# Antibody mutations against a YCII-related protein

The target is a YCII-related domain-containing protein from Nocardioidaceae.

Target sequence: MALVAVVYAYNDLPDVRAEHLDAHRGFLGSQDTLVLSGPTSDGSALLVFEGEIATVEAILDDDPFLAAGLIKERRIFEWTPVLGSWKSQLGL

Starting antibody Fv, numbered sequentially along each chain: VH: EVQLVQSGAEVKKPGASVKVSCKASGYNFTYLSIHWVRQAPGQGLEWIGGIRMKIGYPIYRRKFQGRVTMTADTSTSTVYMELSSLRSEDTAVYYCARYDFNRLDYWGQGTLVTVSS VL: DVQVTQSPSSLSASVGDRVTITCRSSQSLPPEIRKGLLSWYLHKPGKAPQLLIYEASNRASGVPDRFSGSGSGTDFTLTISSLQPEDFATYYCMQKFLSQSTFGQGTKVEIK

A model of the two together, with the target as the first chain:
């Protein structure tokens, strides 16, 4: 099974982020291949999808945060979990 | 109001294919997936897969990989599920349902597919 | 493959009875993640399934208060506090695990 990790770096636009947060969460919640997502302490976000890079890029092109100009950088990686107590729990 | 309206009942012979349609209305269907679930006589509900309409990328239950194809037509707000190499055990009522937030919140009326010699 | 097991498979009860149905997954997930991935459905012959409970405990719109969901750890329950004649149906839990969804085998509730 293939996983794709995504790191969002945001432009410093806190009012824009607040305005679009509900739409962004609605968008992510509607994605049936989303495994996990959440903010990081440095203000970035980490997202994990099941699938392939090209498909995840196509999905995330519709993220309201992107259209709002909030995404400064979107880094996308194939990700292979090797160790961790959650590896077994996620069936990885 | 959200509605999912499916195509009518089908009778097929073993080895044939069937294509069931599901037309969505009452919401912006391009952003949400449509999933398919079936129930064979005397059996429970069985999840088949789903497709996100705008990008046309399906997910399938492993059991059906290679026999099922899901497609979408955004111009008609319609998804299709095609099941090939039909067997008698594929006789079931097939439902489409809208996926949102890890749940299937609105369902089509169901399509009976009968596979008989 | 994830197995989702309901108990009981069937039951008979009278109008007014309290009914409890249990859903258990073979795959261990942290309880808070699993809670968000668990939903309950009602299915009557000749009708489409209907969402009753989402996120383990939240009633869907229009679902009567007599239906409630709860759970922690590996076990989740659907409770019908006072069974009504219209509650004759088969009930299913569904658990999402990654992109895959799995229904329990169903619990048929028959009203005497």

All structures and effects on binding described here are computed predictions, not laboratory measurements.

## Round 1: heavy Ser33Asn

Heavy Ser33, in CDR-H1, hydrogen-bonds to target Asp32. Would you expect Ser33Asn to destabilise the complex?

Prediction: No, the complex is likely stabilised. Asparagine keeps that bond and adds one to the backbone of target Ser30, probably thanks to its longer reach. Nearby, heavy Arg52 gains a salt bridge to target Asp32. This variant becomes the running best.

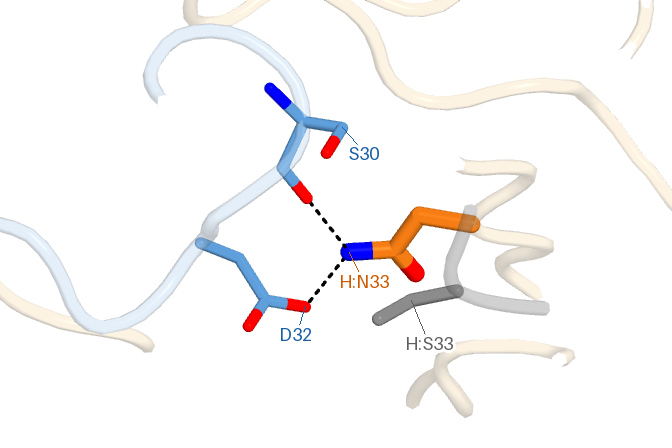
Heavy Ser33Asn, with the old side chain grey, the new one orange, and target Ser30 and Asp32 blue. The close-ups each come from a single predicted structure, whose polar contacts are dashed; only those that persist from model to model count as bonds in the text.

## Round 2: heavy Tyr31Trp, Arg52Gln and Tyr57Ser

Heavy Tyr31 contacts target Phe27, Ser30 and Pro64. In CDR-H2, Arg52 bonds to target Asp32 and Thr33, and Tyr57 rests against target Thr55. Does binding get worse or better with these mutations?

Prediction: Much worse, most likely. Trp31 keeps only a backbone hydrogen bond to target Ser30, while Gln52 and Ser57 hardly reach the target. Lost packing may be responsible, though no single mutation can be blamed. The running best stands.

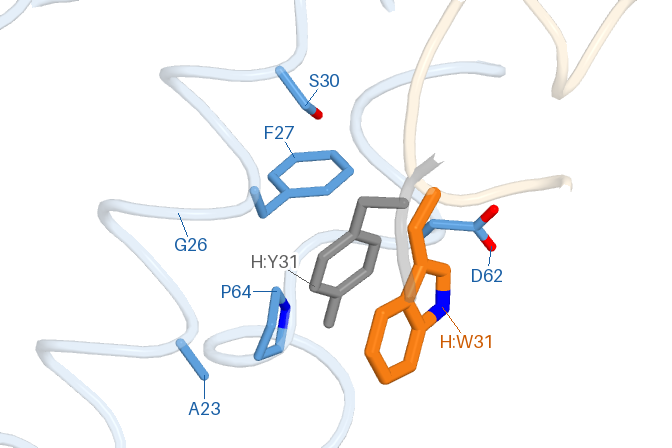
Heavy Tyr31Trp with target Phe27, Ser30 and Pro64.

## Round 3: heavy Phe29Leu and Tyr31Trp, light Arg34Gln

Heavy Tyr31 lies against target Phe27 and Pro64, whereas heavy Phe29 and light Arg34 make no lasting target contact. What is your best estimate: do these mutations strengthen, weaken or preserve binding?

Prediction: They strengthen it, by this estimate. Trp31 now spreads across target Ala23, Gly26, Phe27 and Pro64. Its larger ring may suit this patch, but Leu29 and Gln34, still off the interface, could help indirectly. All three are carried forward.

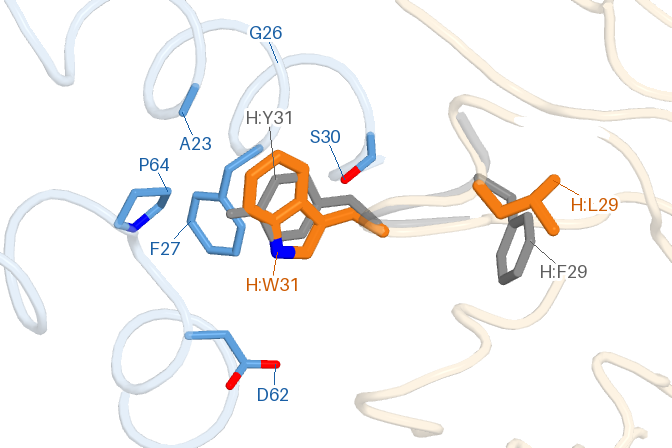
Heavy Tyr31Trp and Phe29Leu with target Ala23, Gly26, Phe27 and Pro64.

## Round 4: heavy Asn33Thr, light Leu98Phe

Heavy Asn33 bonds to target Ser30 and Asp32, and light Leu98, in CDR-L3, touches target Met1 and Val35. Is this variant expected to keep, gain or lose binding?

Prediction: Likely to gain binding. Thr33 retains only the bond to the target Ser30 backbone, while Phe98 adds target Leu90 to leucine's contacts. Fuller coverage of this hydrophobic patch is a plausible reason, although neither mutation is tested alone. Both join the running best.

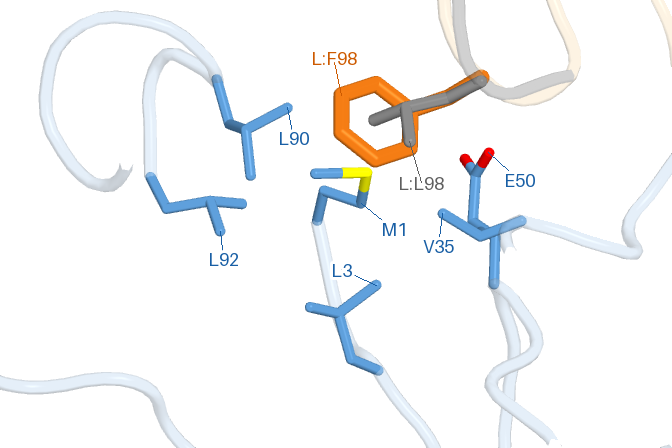
Light Leu98Phe with target Met1, Val35 and Leu90.

## Round 5: heavy Ile59Tyr and Tyr99Gln, light Ser28Thr

Heavy Ile59 and Tyr99 both sit against target Asp32, and light Ser28 grazes target Gln89. Should you expect these mutations to leave binding intact, or change it?

Prediction: Change it, much for the worse. The model cannot place the antibody reliably, so there are no contacts to explain the loss. The running best is unchanged.

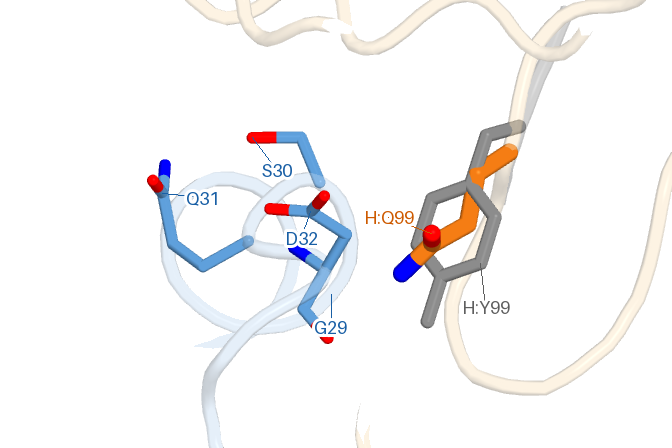
Heavy Tyr99Gln with target Ser30 and Asp32.

## Round 6: heavy Tyr99Arg

Heavy Tyr99, in CDR-H3, lies against target Ser30 and Asp32. Would you expect Tyr99Arg to destabilise the complex?

Prediction: Yes, the complex is likely destabilised, and severely. Arg99 forms a salt bridge with target Asp32 but leaves Ser30, while heavy Arg52 shifts its own bridge from target Asp32 to Asp62. A complementary charge apparently cannot replace the fit of the ring. Tyrosine stays.

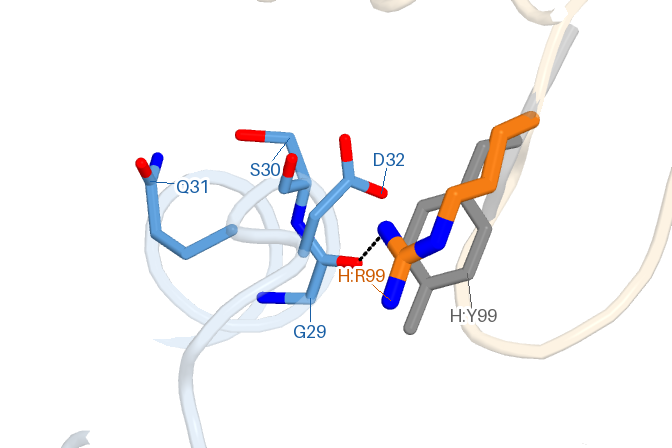
Heavy Tyr99Arg with target Ser30 and Asp32.

## Round 7: heavy Thr33Val, Arg52Tyr and Lys54Gly

Heavy Thr33 bonds to the target Ser30 backbone, while heavy Arg52 and Lys54 form salt bridges with target Asp32 and Asp62, respectively. Does binding get worse or better with this variant?

Prediction: Most likely neither. Val33 touches target Asp32, and Tyr52 meets target Gln31 and Ile59 and hydrogen-bonds to Asp62, which Gly54 scarcely reaches. These contacts may offset the lost bonds. The running best stands.

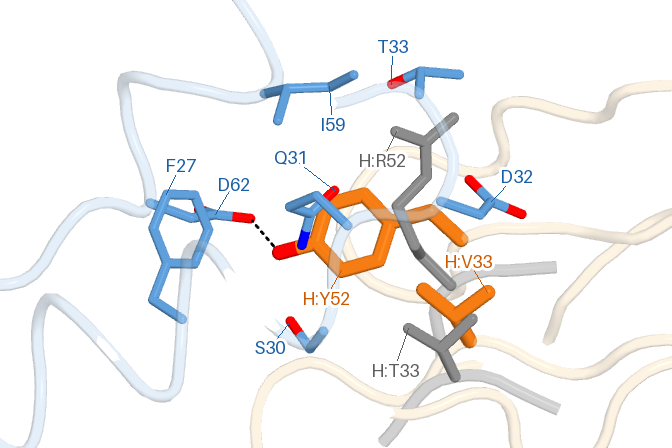
Heavy Arg52Tyr and Thr33Val with target Gln31, Asp32, Ile59 and Asp62.

## Round 8: heavy His35Ile and Tyr99Pro, light Phe98Arg

Heavy His35 hydrogen-bonds to target Asp32, which heavy Tyr99 also touches. Light Phe98 covers target Met1, Val35 and Leu90. Would you estimate that these mutations strengthen, weaken or preserve binding?

Prediction: They weaken it greatly, by this estimate. No dependable bound arrangement emerges. On chemical grounds alone, removing partners of target Asp32 and putting a charge on a hydrophobic patch could both hurt. None of the mutations is kept.

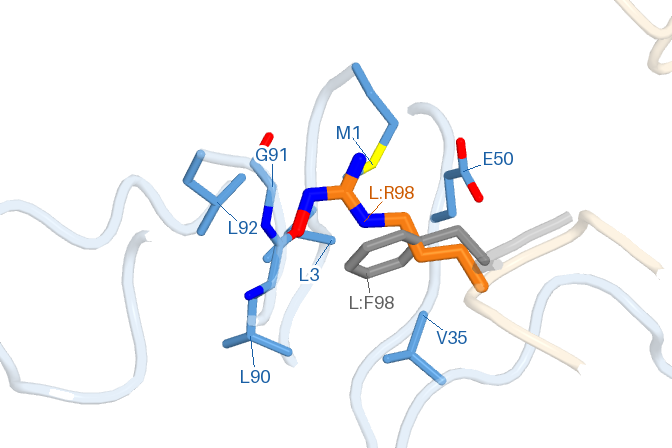
Light Phe98Arg with target Met1, Val35 and Leu90.

## Round 9: heavy Thr33Ile, Tyr57Leu and Ile59Thr

Heavy Thr33 bonds to target Ser30, heavy Tyr57 leans on target Thr55 and Ala58, and heavy Ile59 touches target Asp32. Is this variant expected to keep, gain or lose binding?

Prediction: Likely to lose a great deal. Ile33 trades the hydrogen bond for contact with target Gln31 and Asp32, Leu57 reaches only target Thr55, and Thr59 just brushes target Thr33. Thinner CDR-H2 packing may contribute, but the effects cannot be separated. The running best is unchanged.

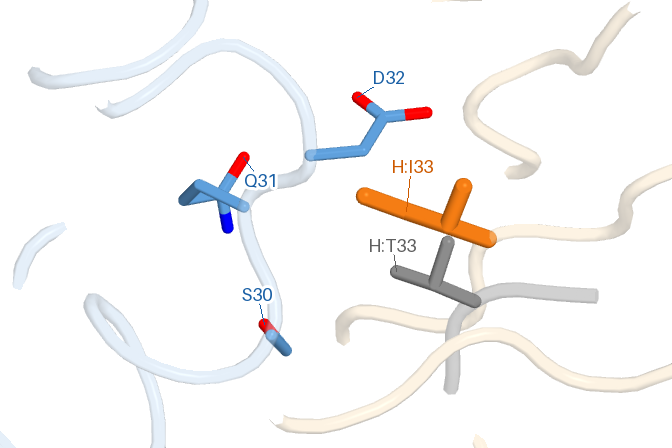
Heavy Thr33Ile with target Ser30, Gln31 and Asp32.

## Round 10: light Ser99Thr

Light Ser99 hydrogen-bonds to target Glu50 through both backbone and side chain. Should you expect Ser99Thr to leave binding intact, or change it?

Prediction: Change it, for the worse. Thr99 keeps those bonds and adds packing against target Thr33 and Glu50, so the contacts do not explain the decline. Serine stays.

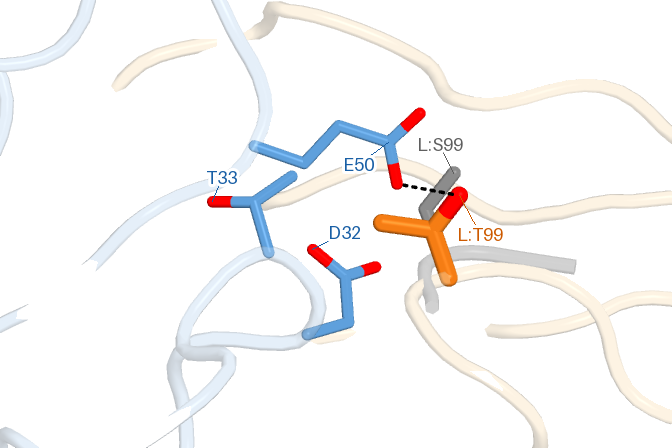
Light Ser99Thr with target Thr33 and Glu50.

## Round 11: heavy Trp31Tyr, light Leu29Ile

In the running best, heavy Trp31 covers target Ala23, Phe27 and Pro64 and hydrogen-bonds to Asp62. Light Leu29 touches target Leu90. Would you expect these mutations to destabilise the complex?

Prediction: No, its stability likely stays about the same. Tyr31 still meets target Phe27 and Pro64, which may suffice. Ile29 only skims target Leu90, while light Phe98 picks up target Leu92. Neither mutation is carried forward.

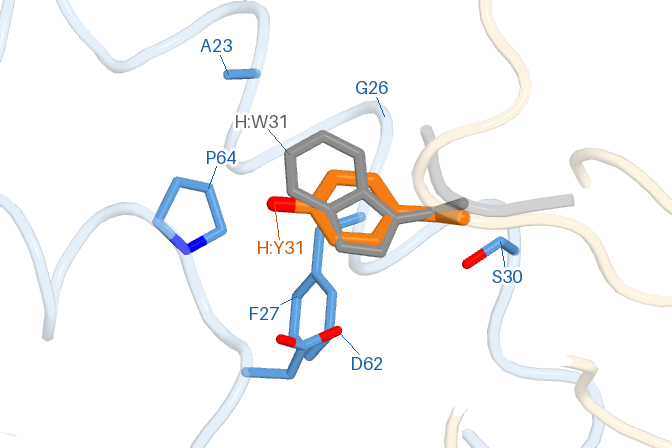
Heavy Trp31Tyr with target Ala23, Phe27, Asp62 and Pro64.

## Round 12: heavy Trp31Tyr and Arg52Tyr

Heavy Trp31 occupies the patch around target Phe27, and heavy Arg52 engages target Gln31, Asp32, Thr33 and Ile59. Does binding get worse or better with tyrosine at both positions?

Prediction: Most likely neither. Tyr31 contacts target Phe27, Ser30 and Pro64, while Tyr52 rests on target Gln31 and hydrogen-bonds to Asp62. Arginine's salt bridge again appears replaceable. The running best stands.

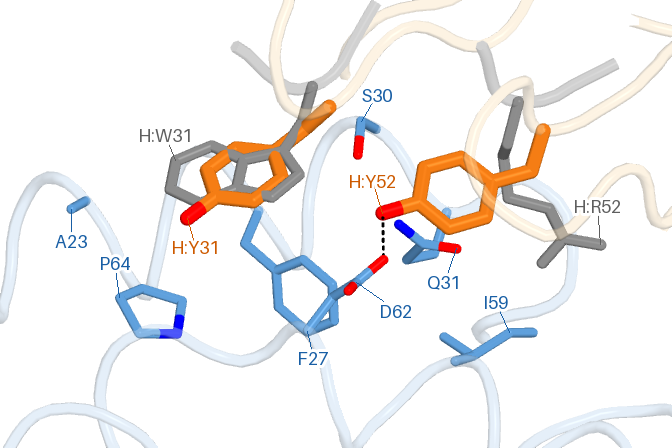
Heavy Trp31Tyr and Arg52Tyr with target Phe27, Gln31, Asp62 and Pro64.

## Round 13: light Ser28Lys

Light Ser28, in CDR-L1, makes only glancing contact with target Gln89. What is your best estimate: does Ser28Lys strengthen, weaken or preserve binding?

Prediction: Preserves it, by this estimate. Lysine's contact with target Gln89 is just as marginal, suggesting that this edge position contributes little. The running best keeps serine.

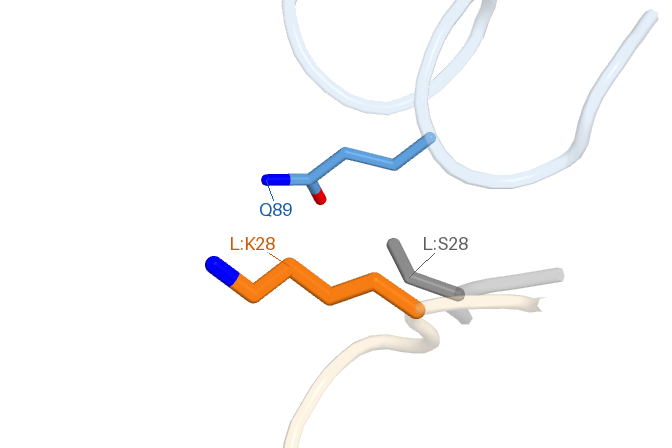
Light Ser28Lys with target Gln89.

## Round 14: heavy Trp31Tyr and Tyr99Ser

Heavy Trp31 covers target Ala23, Phe27 and Pro64, and heavy Tyr99 spans target Ser30 and Asp32. Is this variant expected to keep, gain or lose binding?

Prediction: Likely to lose binding, by a wide margin. Tyr31 retains target Phe27 and Pro64. Heavy Ser99 hydrogen-bonds to target Asp32 but lacks the ring's packing, and heavy Arg52 loses its bonds to target Asp32 and Thr33. Since Trp31Tyr is tolerated in rounds 11 and 12, Tyr99Ser is the likelier cause. Neither is kept.

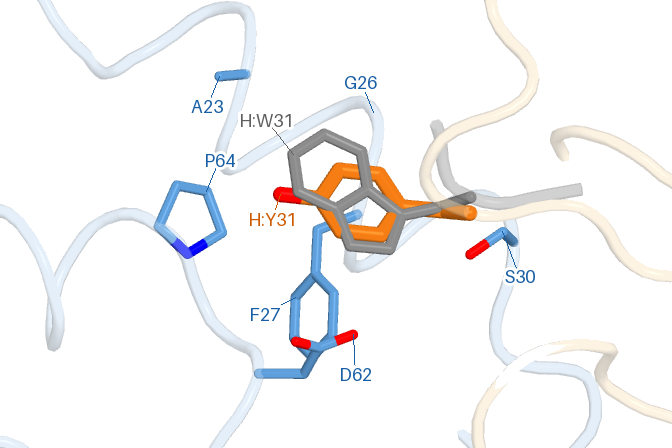
Heavy Trp31Tyr with target Phe27, Ser30 and Pro64.

## Round 15: heavy Trp31Met, Arg52Leu and Ile55Leu

Heavy Trp31 sits on the target Phe27 patch, heavy Arg52 pairs with target Asp32, and heavy Ile55 touches target Ile59. Should you expect these mutations to leave binding intact, or change it?

Prediction: Leave it roughly intact. Met31 lies against target Gly26 and Phe27, Leu52 against target Ile59, and Leu55 against target Ala58 and Ile59. Hydrophobic contact may compensate for the lost polar bonds. The running best is unchanged.

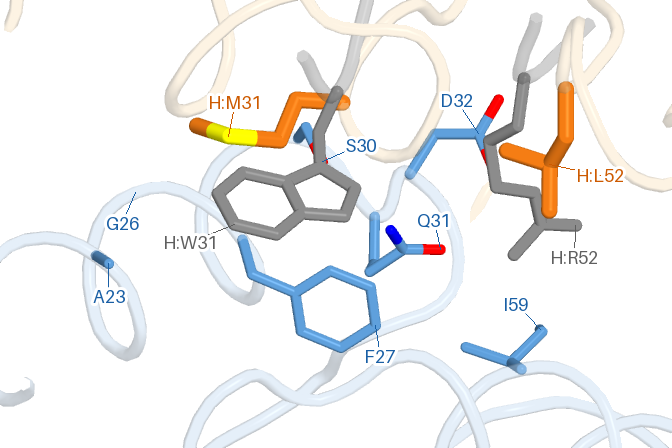
Heavy Trp31Met and Arg52Leu with target Gly26, Phe27 and Ile59.

## The final design

The best design overall is the round 4 variant, carrying heavy Phe29Leu, Tyr31Trp and Ser33Thr with light Arg34Gln and Leu98Phe. It is predicted to bind far better than the start, through a confidently modelled interface.

Final sequence: VH: EVQLVQSGAEVKKPGASVKVSCKASGYNLTWLTIHWVRQAPGQGLEWIGGIRMKIGYPIYRRKFQGRVTMTADTSTSTVYMELSSLRSEDTAVYYCARYDFNRLDYWGQGTLVTVSS VL: DVQVTQSPSSLSASVGDRVTITCRSSQSLPPEIQKGLLSWYLHKPGKAPQLLIYEASNRASGVPDRFSGSGSGTDFTLTISSLQPEDFATYYCMQKFFSQSTFGQGTKVEIK

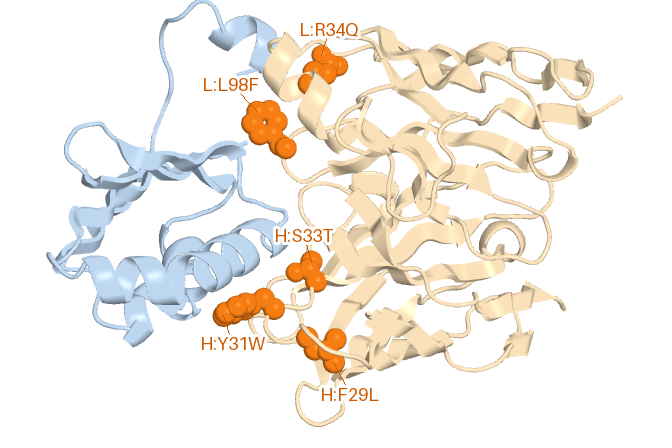
The whole final complex, with the target pale blue, the binder pale orange, and side chains that differ from the start as orange spheres.

## What this target wants from a binder

The predictions favour enclosing the target's loop residue Asp32 with a hydrogen bond from heavy His35 and packing from heavy Ile59 and Tyr99. The evidence is clearest for Tyr99, since every variant replacing it fares far worse. Nearby, asparagine or threonine at heavy 33 can bond to the target Ser30 backbone.

Around this centre, they favour aromatic side chains: heavy 31 against target Phe27 and Pro64, heavy 57 against target Thr55 and Ala58, and light 98 against target Met1, Val35 and Leu90. These preferences are inferred from combined mutations. At light 99, facing target Glu50, serine is favoured over threonine.

Some positions look permissive. In the combinations tried, heavy 31 accepts tyrosine or methionine, heavy 52 tyrosine or leucine, and light 28 lysine. The predictions argue against trading the heavy Tyr99 ring for a charge or a small polar group and, less directly, against shrinking heavy Tyr57 or placing a charge at light 98.